User: Which surface does the nanobody cover on this target, an RGS domain-containing protein from a nematode?

Target sequence: MAIICCCPSRTTTHEKPKKVTFELVLKWGVSFEELLNHETGRRAFTAFLKSEYSDENILFWIACEEIKRERNSEKVEEKARIIYEDFVSILSSKEVSLDATVREKINENMKSPTSETFNIAQKQIYTLMQRDSYPRFIVSPIYRELRDSFGVIEEVVNM

Starting nanobody: DVQLVESGGGLVQPGGSLRLSCAASGRTDILATMGWFRQAPGKEREFIGAIVIVIDYPYYALSEKGRFTISRDNSKNTLYLQMNSLRPEDTAVYYCAARPLGESPKLTFQYWGQGTLVTVSS

Here is the predicted structure of the unmutated complex.
């Protein structure tokens, strides 16, 4: 009866995305972690990377986050195979750039993949995005549009 | 070279619902934001809310109390305004507006539709 009061049901809860504020958008301009930890931030960064024809890195990173939350071992194995085929295979149109040793370790682990099979690769790709793509994002028209849009909302509200 | 056409206005009873549409045509690839405004007779034009297209993210004026929902169908370049629990004071001409990406230092809406009248009356 009352035991499950605070747990969301397995059925779709009506949880709404966290509201985007001007302060949050500003944080996205100084913290890559803050950008990636918000659904809307990930959407914006993905849109930017699509405009540079290089969204494979963020898509890979997101898929790795999703498999970490999977508790069913059959689904973990299925998701791991999909991640490999989409992002790690040299035949993939969305292959991410991994060091040879990291790729070899993934190949070895694919015999019995876990939700953590891609963790090292994910960290490598995170660092690559943080050093290369993220600096271009914060000076991009897309990021400026976010700041301008939410800056205006704040000004209108205060009038 | 962007045209916006609103539709869906009309007469509705208090407590009712209405869904407005705004079809965008022309150079829609340059649009950054689409939004809804309204103007009641004798009143200043009032911002309702908008959607940031690239992230598909709606936002609303603080005066908006959750009765209105903005959404967009990217495949049809159509913006929607769902209005629920309508009241006589919602009677106004409703305008669709849009702002292009990157060319203005201010967030001013440059493209406007002709408006669609919504009348909420017993």
């Amino acid at each position: 009866m009352a035991i499950i009061c605070c747990c969301p049901s397995r059925t779709t809860t009506h949880e709404k995305p966290k509201k985007v504020t001007f302060e949050l958008v500003l944080k996205w301009g100084v913290s890559f972690e803050e950008l990636l930890n918000h659904e809307t931030g990930r959407r914006a960064f993905t849109a930017f990377l699509k405009s540079e024809y290089s969204d494979e890195n963020i898509l890979f990173w997101i898929a790795c986050e999703e498999i970490k939350r999977e508790r069913n071992s059959e689904k973990v194995e299925e998701k791991a195979r999909i991640i490999y085929e989409d992002f790690v295979s040299i035949l993939s149109s969305k292959e991410v750039s991994l060091d040879a040793t990291v790729r070899e370790k993934i190949n070895e682990n694919m015999k019995s993949p876990t939700s953590e099979t891609f963790n090292i690769a994910q960290k490598q790709i995170y660092t690559l995005m943080q050093r290369d793509s993220y600096p271009r994002f914060i000076v991009s028209p897309i990021y400026r549009e976010l700041r301008d849009s939410f800056g205006v909302i704040e000004e209108v509200v205060n009038m | 070279d962007v045209q916006l056409v609103e539709s869906g206005g009309g007469l509705v009873q208090p407590g009712g619902s209405l869904r407005l549409s705004c079809a965008a045509s022309g150079r829609t690839d340059i649009l950054a934001t689409m939004g809804w405004f309204r103007q009641a007779p004798g009143k200043e034009r009032e911002f309702i809310g908008a959607i940031v297209i690239v992230i598909d993210y709606p936002y609303y004026a603080l005066s908006e109390k959750g009765r209105f929902t903005i959404s967009r169908d990217n495949s049809k370049n159509t913006l929607y305004l769902q209005m629920n629990s309508l009241r006589p004071e919602d009677t106004a001409v409703y305008y669709c507006a849009a702002r292009p990406l990157g060319e203005s230092p201010k967030l001013t809406f440059q493209y406007w539709g002709q408006g669609t009248l919504v009348t909420v009356s017993s």

Model: The modelled site is mostly helical, combining a stretch near the C-terminus of this sequence with a segment much earlier in the chain. All structures and shifts in binding described here come from computation, with no measurement to confirm them. Residues are numbered sequentially along each chain, without an antibody numbering scheme.

User: What does the replacement Y57M do in the binder's CDR2 loop?

Model: The starting nanobody, our baseline, cannot be placed reliably on the target, so the partners of Y57 are unknown. Methionine ranks worse. Its placement is uncertain too, and I can only suggest that the tyrosine's ring or hydroxyl offers something a flexible chain lacks.

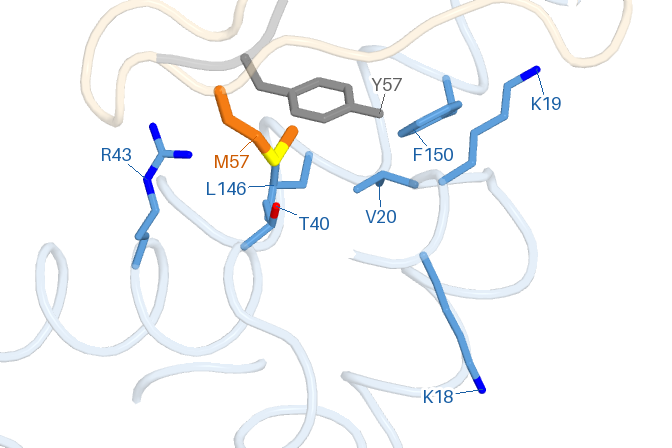
Binder replacement Y57M, with the old side chain gray, the new one orange, and target residues including V20, R43 and F150 blue. The close-ups each come from a single predicted structure, whose polar contacts are dashed; the discussion ignores those that don't recur across predictions.

User: How about L107N, in CDR3?

Model: The leucine has no dependable contacts to compare, and the variant ranks about the same. The polar asparagine rests against target V152, but that contact brings no clear predicted benefit, so the baseline keeps leucine.

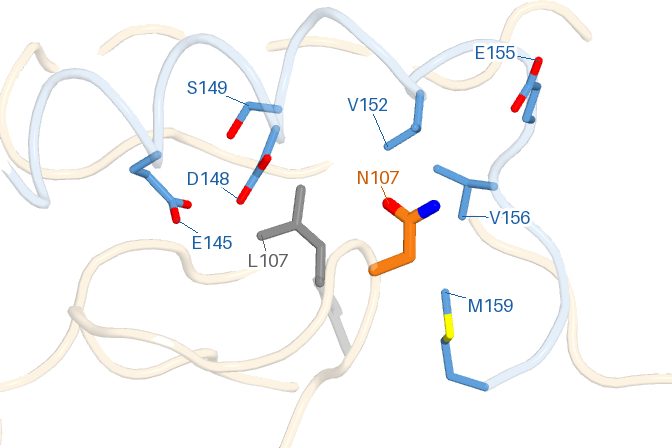
L107N with target residues including D148, V152 and E155.

User: Back in CDR2, what happens with I55W?

Model: What I55 touches is unresolved at this step. With tryptophan, the modelled interaction gets weaker. No trustworthy arrangement emerges, so it is only a guess that the large double ring is hard to accommodate.

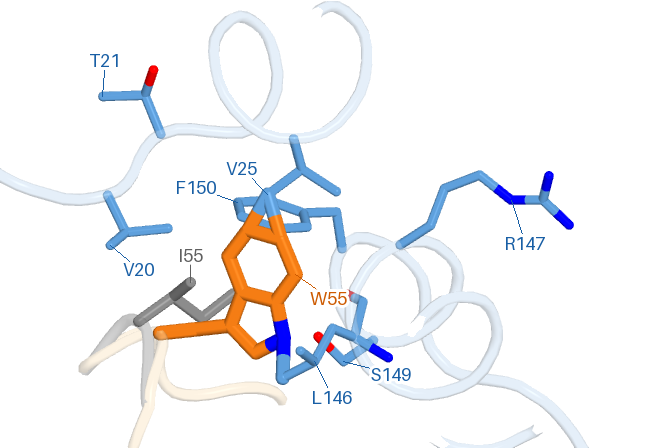
I55W, with the old binder overlaid on the new pose, near target V20, L146 and F150.

User: And L107D, which puts a negative charge in CDR3?

Model: Again the leucine's partners are unknown, and the prediction hardly moves. Aspartate has no reliable contacts either. Together with the asparagine result, this suggests that leucine's hydrophobic side chain adds little to this baseline.

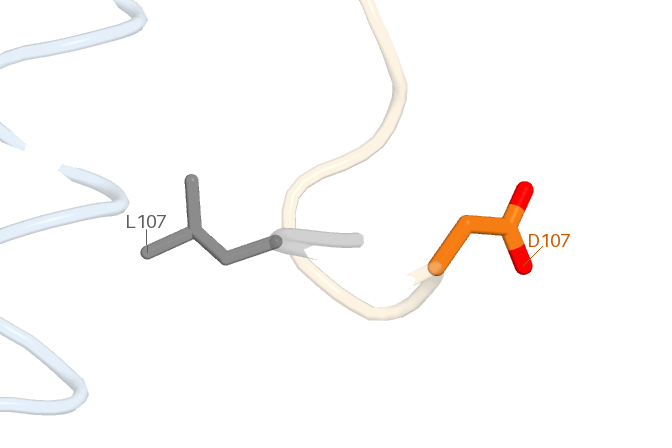
L107D, with the old binder overlaid on the new pose and no target residue near enough to draw.

User: What does V54W do in CDR2?

Model: No partner can be assigned to the valine. Tryptophan comes out level in the prediction, with the complex still ill defined. Binder position 54 seems to tolerate bulk better than its neighbor at 55, but valine stays.

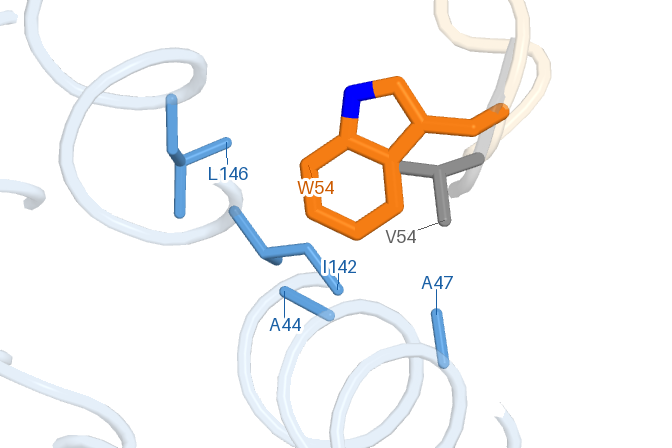
V54W with target A44, A47, I142 and L146.

User: Suppose the next step is Y57N.

Model: This exchanges the CDR2 tyrosine, whose contacts are unsettled, for a small amide. The variant is predicted to bind more weakly. There is no credible pose to inspect, but hydrogen-bonding ability alone apparently cannot stand in for tyrosine.

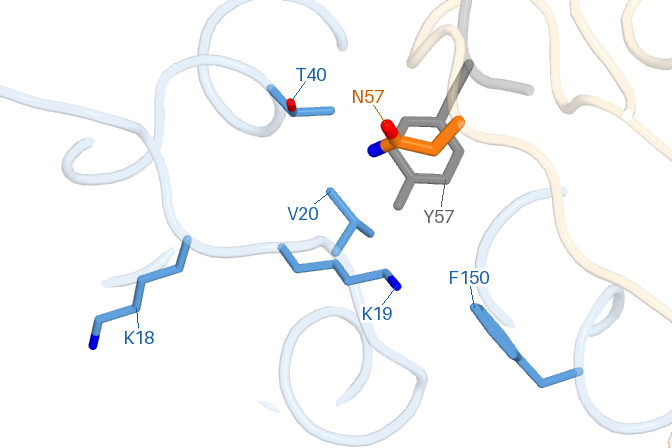
Y57N with target residues including V20, T40 and F150.

User: And Y57R at the same position?

Model: The same unplaced ring gives way to a long, positively charged chain, and the design comes out behind in the prediction. Its contacts remain uncertain. Since hydrophobic, polar and charged replacements all rank lower, the aromatic ring may be what matters.

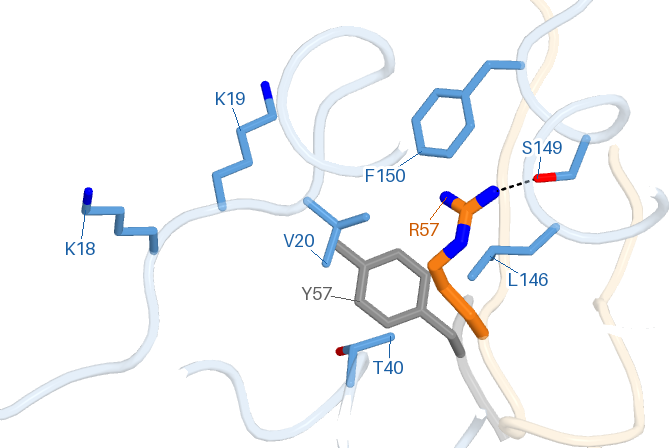
Y57R with target residues including K18, K19, V20 and F150.

User: What about D56E, next door in CDR2?

Model: The aspartate has no established partner, and glutamate leaves the ranking essentially unchanged. It keeps the charge while adding one methylene, perhaps too modest a difference to register. The pose stays doubtful, and the baseline keeps D56.

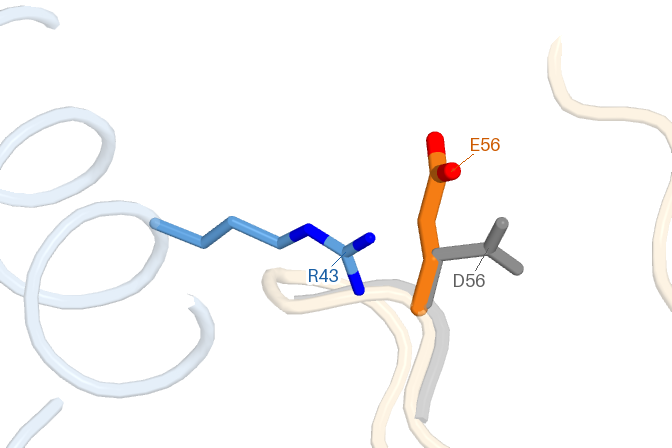
D56E beside target R43.

User: How does I55E fare?

Model: The isoleucine's surroundings are still undefined. Glutamate ranks worse and yields no dependable placement. A charge could be costly where this part of CDR2 prefers a hydrophobic group, though no contacts confirm that.

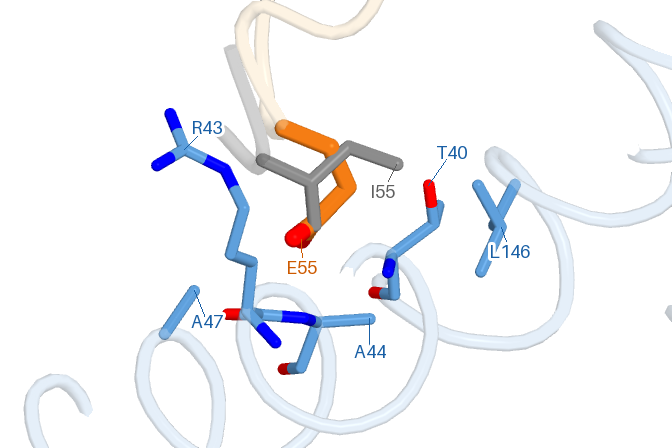
I55E with target T40, R43, A44, A47 and L146.

User: And I55L, which keeps the size and hydrophobicity?

Model: With no firm contacts for isoleucine, all we know is that the branch moves one carbon outward. The modelled interaction gets weaker, and the pose remains unresolved. Taken with tryptophan and glutamate, this suggests that isoleucine's particular beta-branched shape counts.

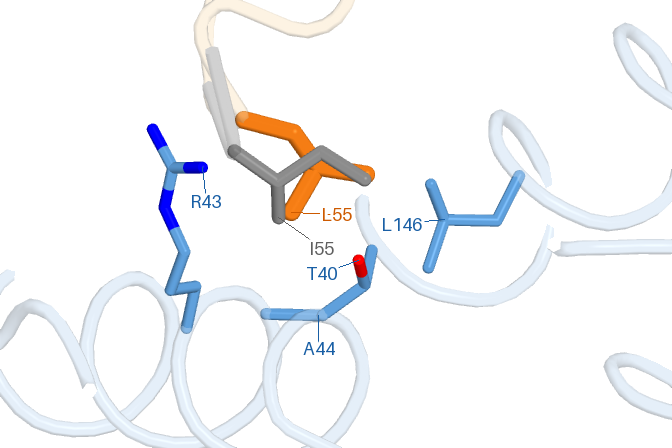
I55L with target T40, R43, A44 and L146.

User: What comes of V52I, also in CDR2?

Model: The baseline is still the starting nanobody, where V52 has no assignable partners. The variant is predicted to bind far more tightly and becomes the new baseline. The complex now has a well-defined pose, with I52 lying against target S149 and F150. Its extra carbon plausibly fills a gap beside the phenylalanine ring and helps seat the loop.

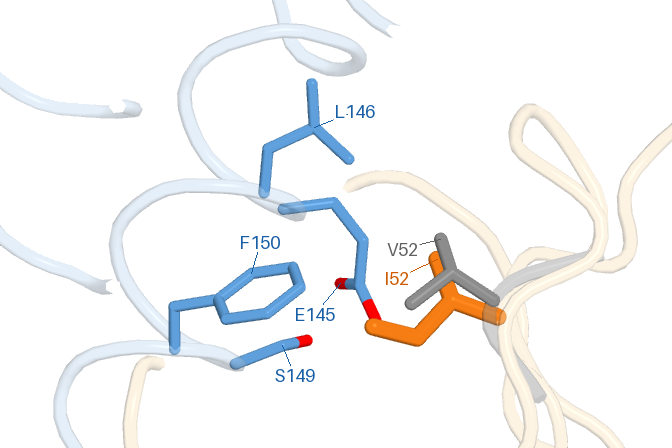
V52I with target E145, L146, S149 and F150.

User: On that baseline, what does R99P do in CDR3?

Model: Binder R99 forms a salt bridge with target E145. Proline ranks far worse, and the nanobody can no longer be placed reliably. Losing the charge pair is a likely cause, although proline's constrained backbone could also distort the loop. Arginine stays.

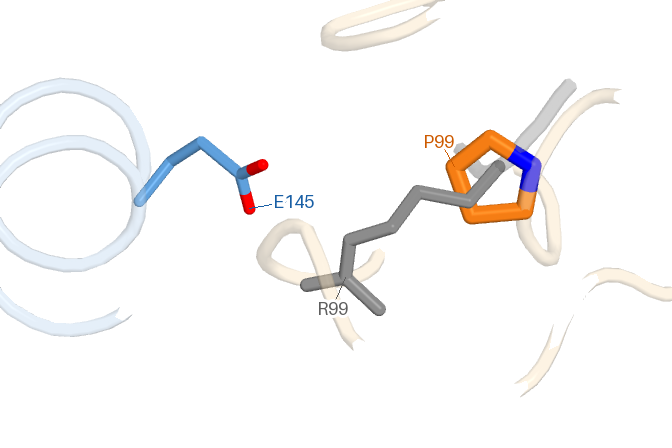
R99P, with the variant overlaid on the earlier design's pose, beside target E145.

User: What if L107G removes that CDR3 side chain altogether?

Model: In this baseline, L107 sits against target D148 and V152. Glycine comes out ahead in the prediction and is carried forward with I52. It only grazes V152, but contacts shift elsewhere. Binder I55 now meets target R43, binder R99 adds packing against target E145, and binder G102 makes a backbone hydrogen bond to target R144, while binder L101 loses its contact with E145.

Glycine's small size or flexibility may let the loops settle better. Asparagine and aspartate gave no such gain, but they were made before V52I, so the comparison is imperfect.

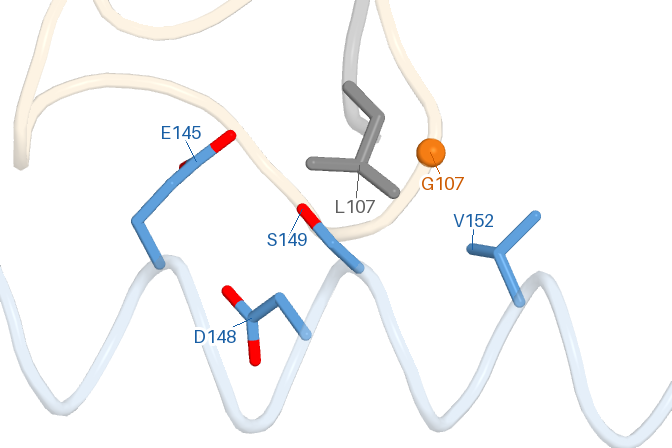
L107G with target E145, D148, S149 and V152.

User: What about T33V in CDR1?

Model: Binder T33 makes a hydrogen bond to target E145. With valine, the modelled interaction gets stronger, and this replacement joins the baseline. Valine has a similar shape, with a methyl in place of the hydroxyl, and it nestles against E145 without that bond. Perhaps the hydrogen bond did not repay the cost of stripping water from the hydroxyl, especially with binder R99 already pairing with the glutamate.

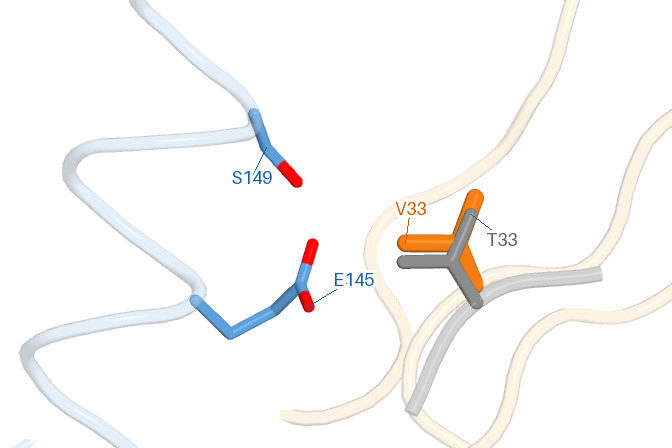
T33V with target E145 and S149.

User: And Y59L in CDR2?

Model: Binder Y59 leans on target I153. Leucine ranks about even, so the baseline keeps tyrosine. L59 touches target S149, F150 and I153. Binder I52 also reaches target L146, and binder Y57 gains a hydrogen bond to the backbone of target V20. These added contacts do not explain why the ranking stays flat.

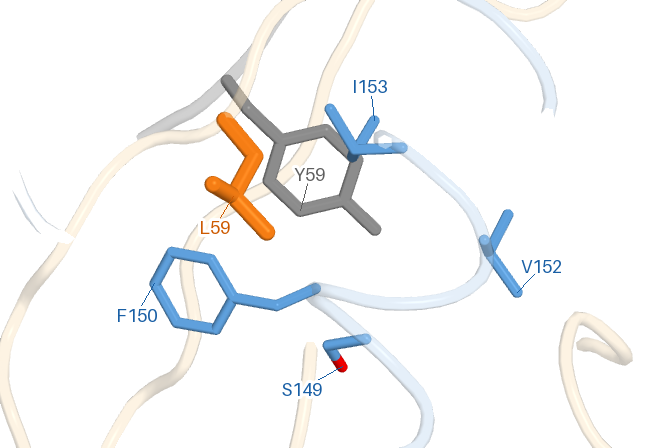
Y59L with target S149, F150, V152 and I153.

User: Which design ranks best overall?

Model: The one combining V52I, L107G and T33V. It ranks far better than the start, and its interface is predicted with confidence.

Its sequence: DVQLVESGGGLVQPGGSLRLSCAASGRTDILAVMGWFRQAPGKEREFIGAIIIVIDYPYYALSEKGRFTISRDNSKNTLYLQMNSLRPEDTAVYYCAARPLGESPKGTFQYWGQGTLVTVSS

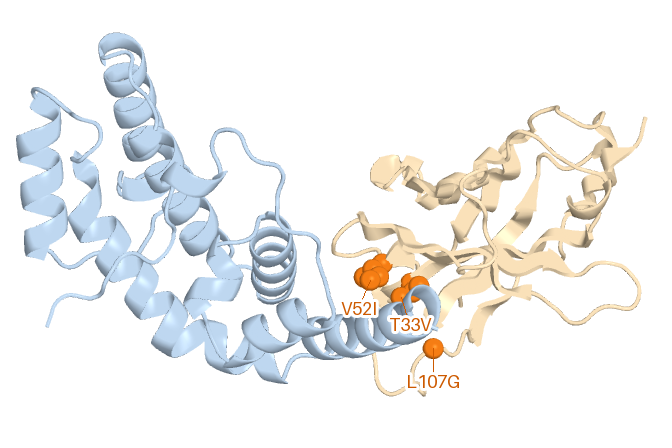
The whole final complex, with the target pale blue, the binder pale orange and side chains that differ from the start as orange spheres.

User: So what does this target want from a binder?

Model: The predictions favor a closely fitted hydrophobic CDR2 around target F150. Isoleucine at binder position 52, against target S149 and F150, gives the largest predicted gain. Binder I55 fits among target T40, R43, A44, L146 and F150, with a backbone hydrogen bond to R43, and the aromatic Y57 covers target V20, F150 and I153. Every replacement tried at 55 and 57 ranks worse, even leucine for isoleucine, although all were compared on the starting nanobody.

Target E145 is the other focus. The predictions favor arginine at binder position 99 to pair with its charge and valine at 33 to pack beside it. Binder A32 and L101 also touch it in the final model. At binder position 107, glycine is preferred to leucine. The neighboring K106 lies against target D148 and V152 and forms a salt bridge with E155, though no step tests its contribution.

Binder positions 54, 56 and 59 each accept the one replacement tried, without predicted benefit. What the predictions argue against is reshaping or charging I55, removing the ring of Y57, and trading R99 for proline.